# Mutating a nanobody against a NifU family Fe-S assembly protein

The target was the NifU family SUF system FeS assembly protein from Lactobacillaceae.

Target sequence: MVLDHAQHPHHKGEISQVTQKVTLHNPSCGDDIQVFICVAQNQISEISFEGQGCTISQASASMMTDVLQGNSVSQALSQCEAFFALTMGKAIAENQKEALGDAAVLGSLAEFPMRIKCATLAWHAAKMALEGTLK

Starting nanobody (both chains numbered sequentially): QVQLVESGGRLVQTGGSLRLSCAASGDTSSIYEMGWFRQAPGKEREFVAAINLTSGNTYYADSVAGRFTISRDNAKNTVALQMNSLKPEDTAIYYCAALVLNTETYFETYWGQGTQVTVSS

The two are predicted to dock like this:
Amino acid sequence: MVLDHAQHPHHKGEISQVTQKVTLHNPSCGDDIQVFICVAQNQISEISFEGQGCTISQASASMMTDVLQGNSVSQALSQCEAFFALTMGKAIAENQKEALGDAAVLGSLAEFPMRIKCATLAWHAAKMALEGTLK
Amino acid sequence: QVQLVESGGRLVQTGGSLRLSCAASGDTSSIYEMGWFRQAPGKEREFVAAINLTSGNTYYADSVAGRFTISRDNAKNTVALQMNSLKPEDTAIYYCAALVLNTETYFETYWGQGTQVTVSS
């Protein structure tokens, strides 16, 4: 699952109609992630990513696009917050964990700080992009 | 499954140096990163240093940066922590940890039993 997402990423590439685009760089290890979203009728109609990075950052970005696509902006923001809590080792509700799908497996990284940074980079970019649509 | 055995913890004077070692055995080909954590009495376990076994990149907690060095020994499955300029606040049980990607699917952290480091004032 983790390696499959890294090697065969879901929704990698630019999208044709972009509502918001955010690029984040992890200065500690050089990961570089771009997130593209299209929001229509207050829902994410399309989400994708580009960039380079370690296995964890690439797998997490791929999982993030599966989790967030099709959701409302507010629901997607709530899912981002649940993921941040999970990766920091905080308890989250069972339904929040189920809504994270494959990404829930990354909760086991909480002990290694640089791996948390790798895992959360794409989700931070997505959060910033989604917040940009609320203006 | 991965087993970790720490060694090298002992009593040292403030300003002294100490080298810890951690040997990994078992299914070591799946280890992604190895590191050191420490726990002082009455405190939560905290990160000290890590080394990624593919890239060789190292990472340090701010409290030890410049004083501690993590390295990989000649054996692929052994990491060491060189601790210089030791202070009383470095007193703790030091745990070796390995971040393992199990069956290409999920990450799991394996822990050693710990080795006591005591720095006298």

All structures and effects described here came from computation, and none was measured by experiment.

## Around the target's Phe112 and Arg115

The first trial put aspartate in place of the nanobody's Glu33, a CDR1 residue that lay against the target's Phe112 and formed a salt bridge with its Arg115. Predicted binding improved, and this variant became the parent. Asp33 kept both interactions and added the target's Met114, which the binder's Phe47 and Ala50 now also reached. The shorter acid probably let the surfaces settle closer without giving up the charge pair.

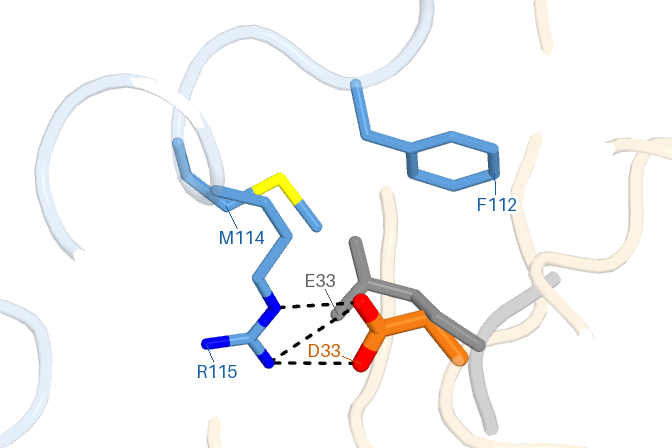
Aspartate in place of Glu33 near the target's Phe112, Met114 and Arg115, with the old side chain gray, the new one orange and target residues blue. Each close-up shows one of several predicted models, with close polar atoms joined by dashes; the text goes by what most predictions agree on, which may be fewer bonds.

Next came arginine in place of Tyr32, serine in place of Tyr59 and isoleucine in place of Leu99. On the target, Tyr32 had touched Thr55, Ile56 and Arg115; Tyr59, Ser28, Cys29 and Met114; and Leu99, Leu109 and Phe112. The calculation strongly disfavored the combination and found no reliable binding arrangement. Losing the aromatic rings or placing a positive charge near Arg115 could have been responsible, but no mutation could be singled out.

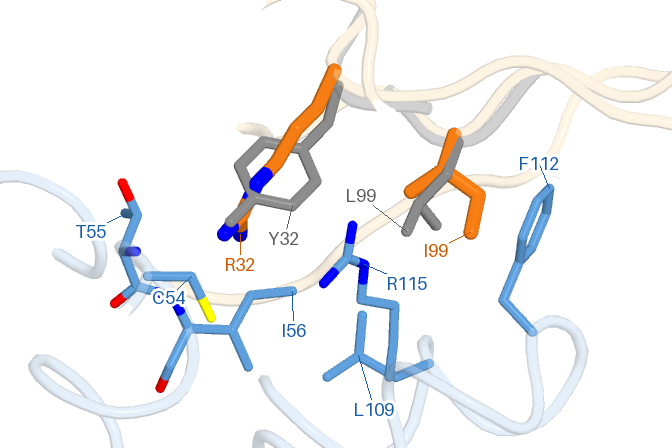
Arginine in place of Tyr32 and isoleucine in place of Leu99, overlaid on the parent's pose near the target's Thr55, Ile56, Leu109, Phe112 and Arg115.

Valine was then tried in place of the binder's Thr109, a CDR3 residue resting on the target's Phe112. Predicted binding was essentially unchanged, so threonine stayed. Valine also touched the target's Glu111, while the framework's Phe37 and Trp111 lost that contact. The threonine hydroxyl apparently mattered little.

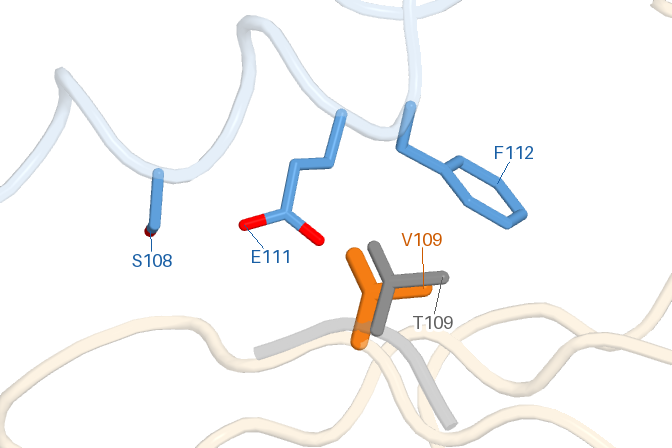
Valine in place of the binder's Thr109, beside the target's Ser108, Glu111 and Phe112.

Another trial placed serine at Asn57 in CDR2, which only grazed the target's Ser28. The model saw no real difference, and the parent was retained. Serine made no lasting contact, but there had been little to lose.

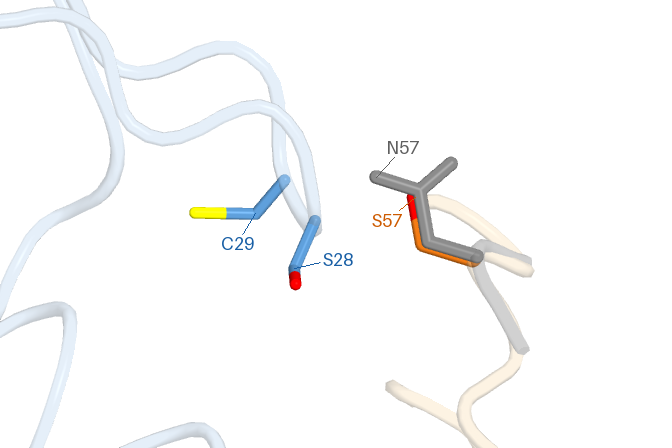
Serine in place of Asn57, near the target's Ser28 and Cys29.

Phenylalanine in place of Leu99 altered the CDR3 side chain lying against the target's Leu109 and Phe112. This was predicted to impair binding severely, and no dependable complex emerged. Both side chains are hydrophobic, so the likely problem was fitting a larger, rigid ring into the space.

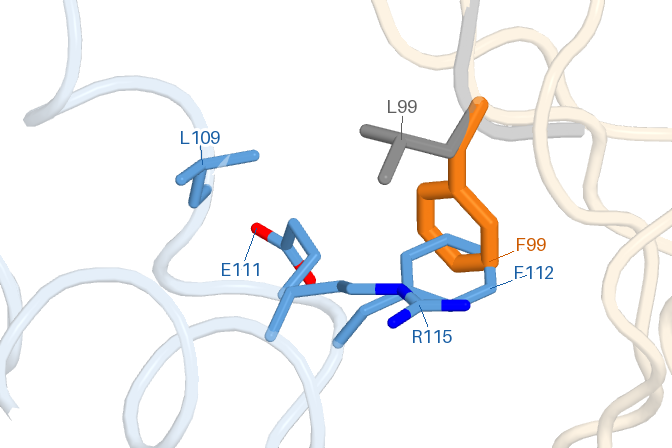
Phenylalanine in place of Leu99, overlaid on the parent's pose near the target's Leu109, Glu111, Phe112 and Arg115.

## The target's Ser28 loop and its neighbors

The following trial combined lysine in place of Asn57, tryptophan in place of Tyr59 and arginine in place of Thr103. Asn57 had brushed the target's Ser28, Tyr59 had covered its Ser28, Cys29 and Met114, and Thr103 had no consistent partner. By the model, this variant was more likely to bind, and it became the parent.

Lys57 hydrogen-bonded to the backbone of Ser28 and touched Cys29. Trp59 also hydrogen-bonded to Ser28, backbone included, and spanned Cys29, Met114 and Arg115. Arg103 made no stable contact. The CDR2 pair therefore seemed the likelier source of the gain, since both can donate hydrogen bonds to an exposed loop, though neither was tested alone.

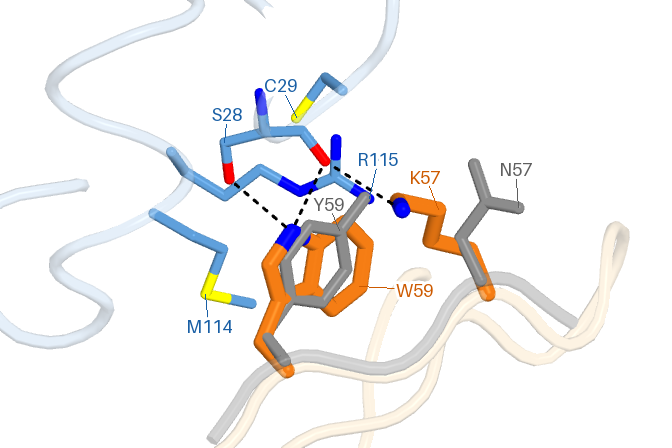
Tryptophan in place of Tyr59 and lysine in place of Asn57, with the target's Ser28, Cys29, Met114 and Arg115.

Asparagine was then put in place of Asp33, the binder residue touching the target's Phe112 and Met114 and paired with its Arg115. Predicted binding was sharply reduced, with no credible docked structure. Asparagine is nearly the same size but neutral, which pointed to the negative charge shared by aspartate and glutamate as the key property.

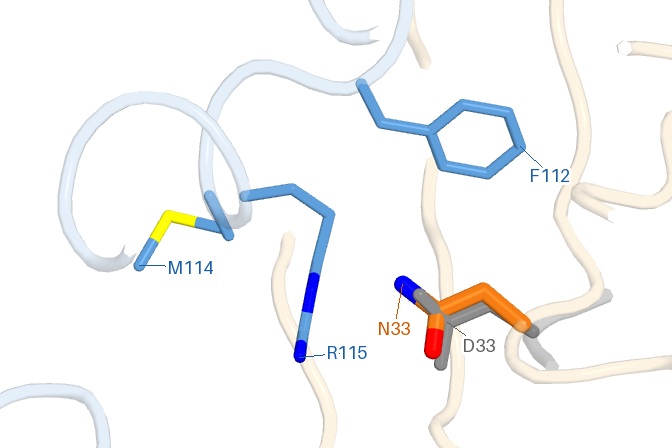
Asparagine in place of Asp33, near the target's Phe112, Met114 and Arg115.

A further trial introduced glycine in place of the binder's Ser55, tyrosine in place of Trp59 and glycine in place of Thr105. Ser55 had no regular partner, Trp59 held the target's Ser28 loop, and Thr105 touched its Met1. The calculation disfavored the set. Tyr59 still lay on Cys29 and Met114 but lacked the bonds to Ser28. The binder's Glu104 also lost its backbone hydrogen bonds to the target's Met1, Val2 and Leu3. Either loss could have contributed.

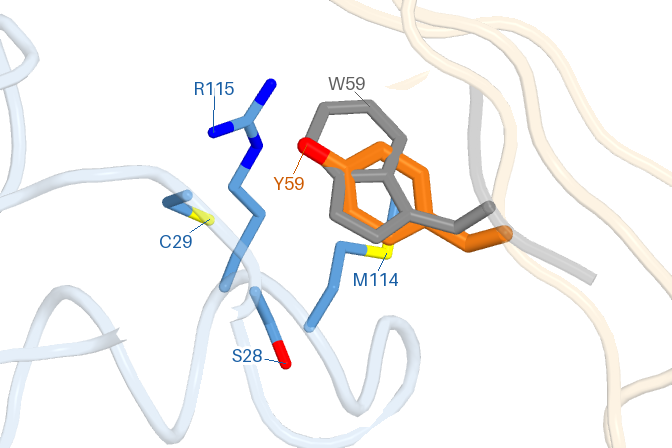
Tyrosine in place of Trp59, with the target's Ser28, Cys29, Met114 and Arg115.

## CDR3, the target's N-terminus and the patch at Leu109

Within CDR3, methionine went in place of Leu99, tryptophan in place of Tyr106 and leucine in place of Phe107. On the target, Leu99 had contacted Leu109 and Phe112, and Tyr106 had skimmed Val2 and Val105. Phe107 had lain among Val2, Ile56, Leu106 and Leu109, hydrogen-bonding through its backbone to Ser108. Together the mutations were predicted to impair binding.

Met99 added the target's Ile56, but Trp106 found no steady partner, and Leu107 lost Ile56, Leu106 and the hydrogen bond. The smaller residue at 107 was a plausible cause, although this trial could not separate the three.

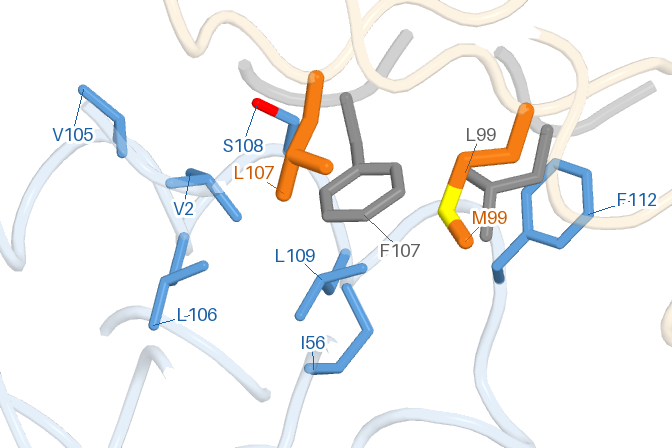
Leucine in place of Phe107 and methionine in place of Leu99, with the target's Val2, Ile56, Leu106, Ser108, Leu109 and Phe112.

Glycine in place of Thr105, the binder residue against the target's Met1, was next tested alone. The variant was less likely to bind, by the model. Gly105 hardly reached the target, and neighboring Glu104 lost its backbone bonds to Val2 and Leu3. Threonine's branched side chain may have held the loop in a shape suited to that pairing. This mutation could thus explain at least part of the earlier loss in the set that contained it.

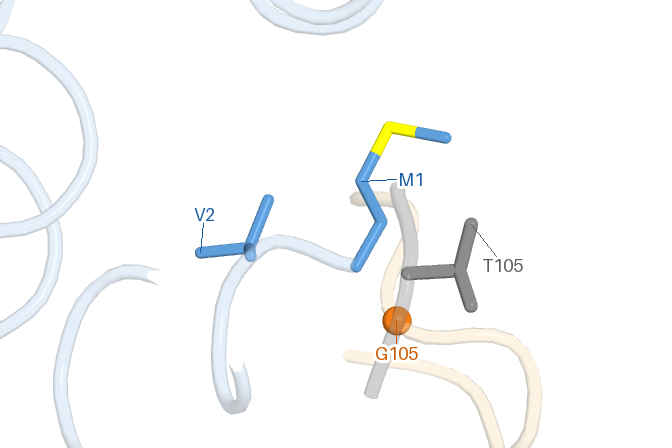
Glycine in place of the binder's Thr105, beside the target's Met1 and Val2.

Valine in place of Leu101 shortened a binder side chain that rested on the target's Val2. Predicted binding fell steeply. Val101 no longer held any target contact, and Glu104's backbone pairing with Met1, Val2 and Leu3 disappeared. Leucine's reach probably helped to pin the target's N-terminus beside CDR3.

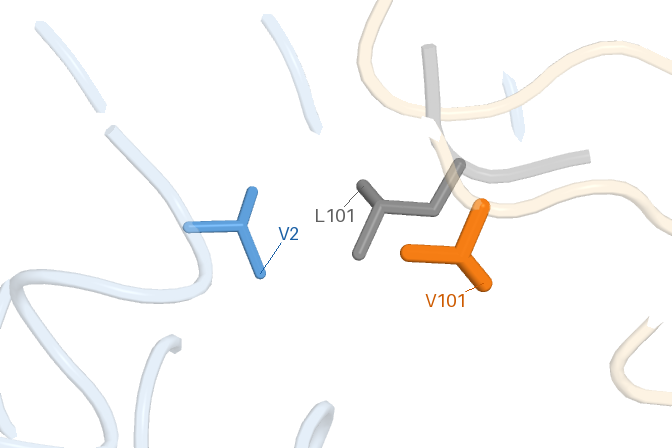
Valine in place of Leu101, near the target's Val2.

Then came glycine in place of Glu104, whose backbone paired with the target's Met1, Val2 and Leu3 and whose side chain touched Leu3. The calculation favored this mutation, and it was carried into the parent. The backbone bonds all survived, although the packing on Leu3 went, as did Thr105's on Met1. Contacts alone did not explain the gain; glycine may have let the backbone adopt a more comfortable geometry.

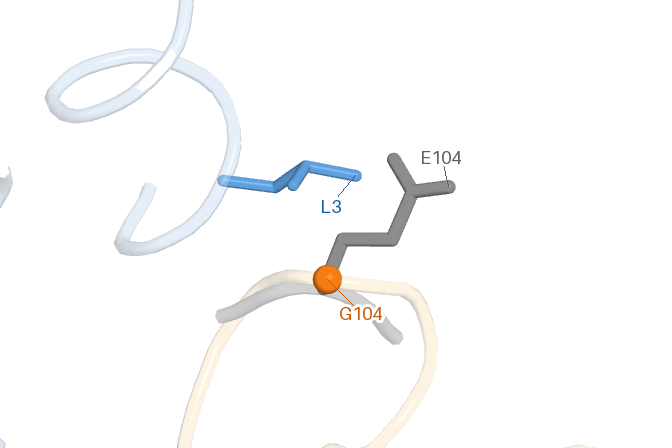
Glycine in place of Glu104, beside the target's Leu3.

The next variant carried methionine in place of Tyr32, arginine in place of Leu99 and arginine in place of Gly104. These binder residues had engaged, respectively, the target's Thr55, Ile56 and Arg115, its Leu109 and Phe112, and its N-terminal backbone. By the model, binding was far less likely, and no trustworthy complex formed. A charge in leucine's hydrophobic site was a natural suspect, but the other mutations could have shared the blame.

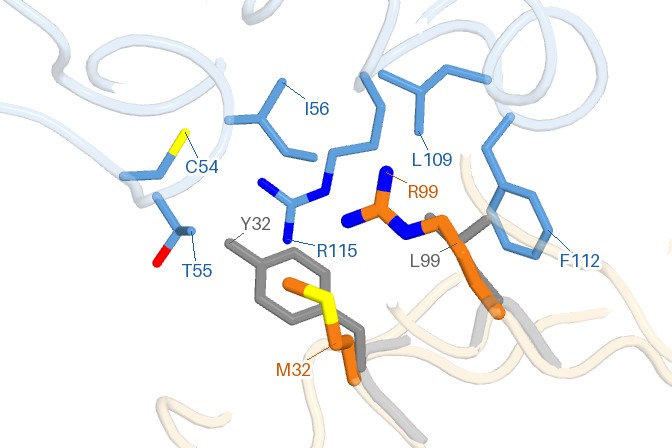
Methionine in place of Tyr32 and arginine in place of Leu99, overlaid on the parent's pose near the target's Thr55, Ile56, Leu109, Phe112 and Arg115.

Isoleucine in place of Gly35 was combined with arginine in place of Ala50 and leucine in place of Phe107. Gly35 had just reached the target's Phe112, Ala50 had sat against its Phe112 and Met114, and Phe107 had touched its Val2, Ile56, Ser108 and Leu109. Predicted binding was greatly reduced, and the model could not place the nanobody with confidence. Larger residues at 35 and 50 may have crowded Phe112.

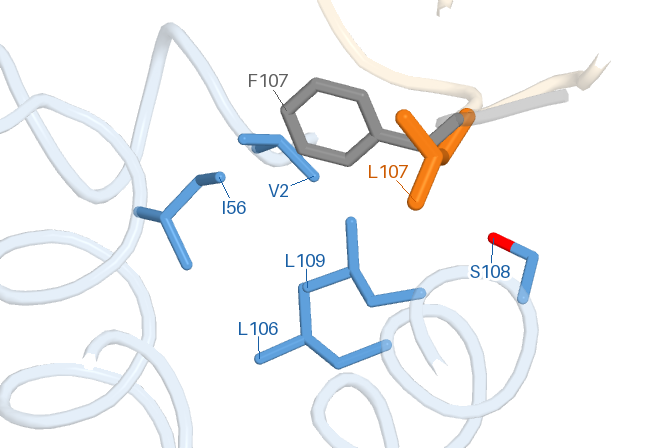
Leucine in place of Phe107, overlaid on the parent's pose near the target's Val2, Ile56, Leu106, Ser108 and Leu109.

Leucine in place of Phe107 was then tried alone, at the binder site bordered by the target's Val2, Ile56 and Leu109. It was disfavored by the calculation, though less heavily than the preceding combination. Leu107 kept Ile56, Leu109 and the backbone bond to Ser108 but lost Val2, suggesting that the ring filled this patch better. The mutations at 35 and 50, singly or together, had presumably deepened the previous loss.

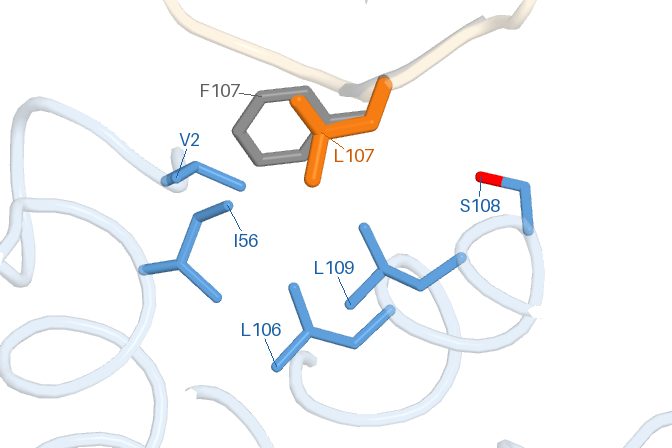
Leucine in place of Phe107, with the target's Val2, Ile56, Leu106, Ser108 and Leu109.

Tyrosine in place of Gly104 added a ring where the binder's backbone paired with the target's Met1, Val2 and Leu3. Predicted binding was reduced. The pairing persisted, Tyr104 lay against Leu3, and Thr105 regained Met1, so lost contacts were not the explanation. As with glutamate, a side chain here seemed to cost more than its packing returned.

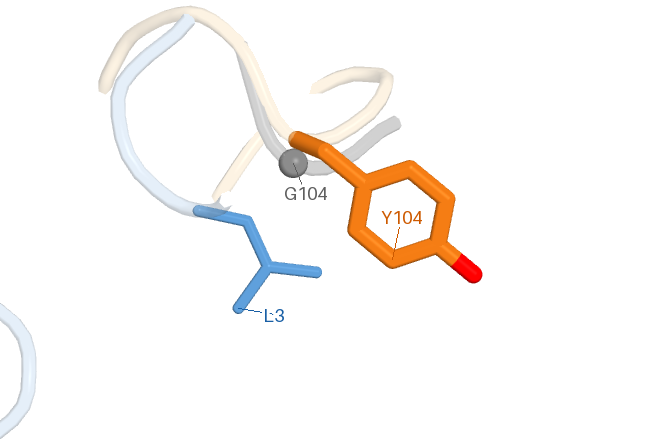
Tyrosine in place of Gly104, beside the target's Leu3.

## What the predictions favored for this target

The best design carried Asp33, Lys57, Trp59, Arg103 and Gly104. Its predicted binding was much improved over the start, although the modelled interface was only moderately confident.

Best sequence: QVQLVESGGRLVQTGGSLRLSCAASGDTSSIYDMGWFRQAPGKEREFVAAINLTSGKTWYADSVAGRFTISRDNAKNTVALQMNSLKPEDTAIYYCAALVLNRGTYFETYWGQGTQVTVSS

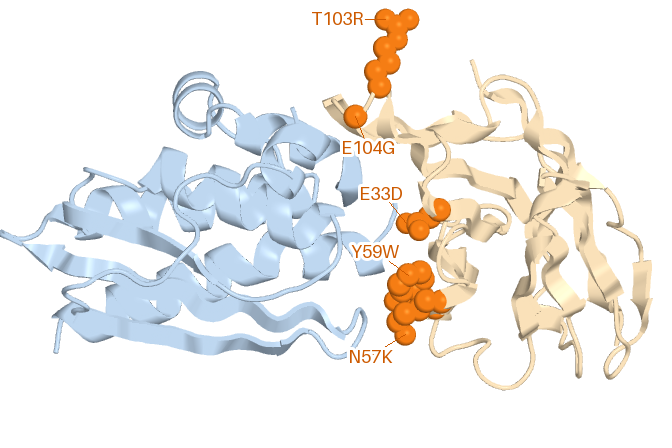
The final complex, with the target pale blue, the binder pale orange and side chains that differ from the start as orange spheres.

The predictions favored a short acid at binder position 33, facing the target's Arg115, and hydrogen-bond donors toward its Ser28 loop, supplied jointly by Lys57 and Trp59. They favored hydrophobic side chains of matching size: Leu99 against the target's Leu109 and Phe112, Leu101 against its Val2, and Phe107 across its Val2, Ile56 and Leu109. Along the target's N-terminus, they preferred backbone pairing through Gly104, with Thr105 beside it.

The calculation argued against neutralizing position 33, putting a ring at 99, shrinking 101, 105 or 107, and placing a large side chain at 104. Replacing Tyr32 or enlarging Gly35 and Ala50 also looked risky, though that evidence came only from combined mutations.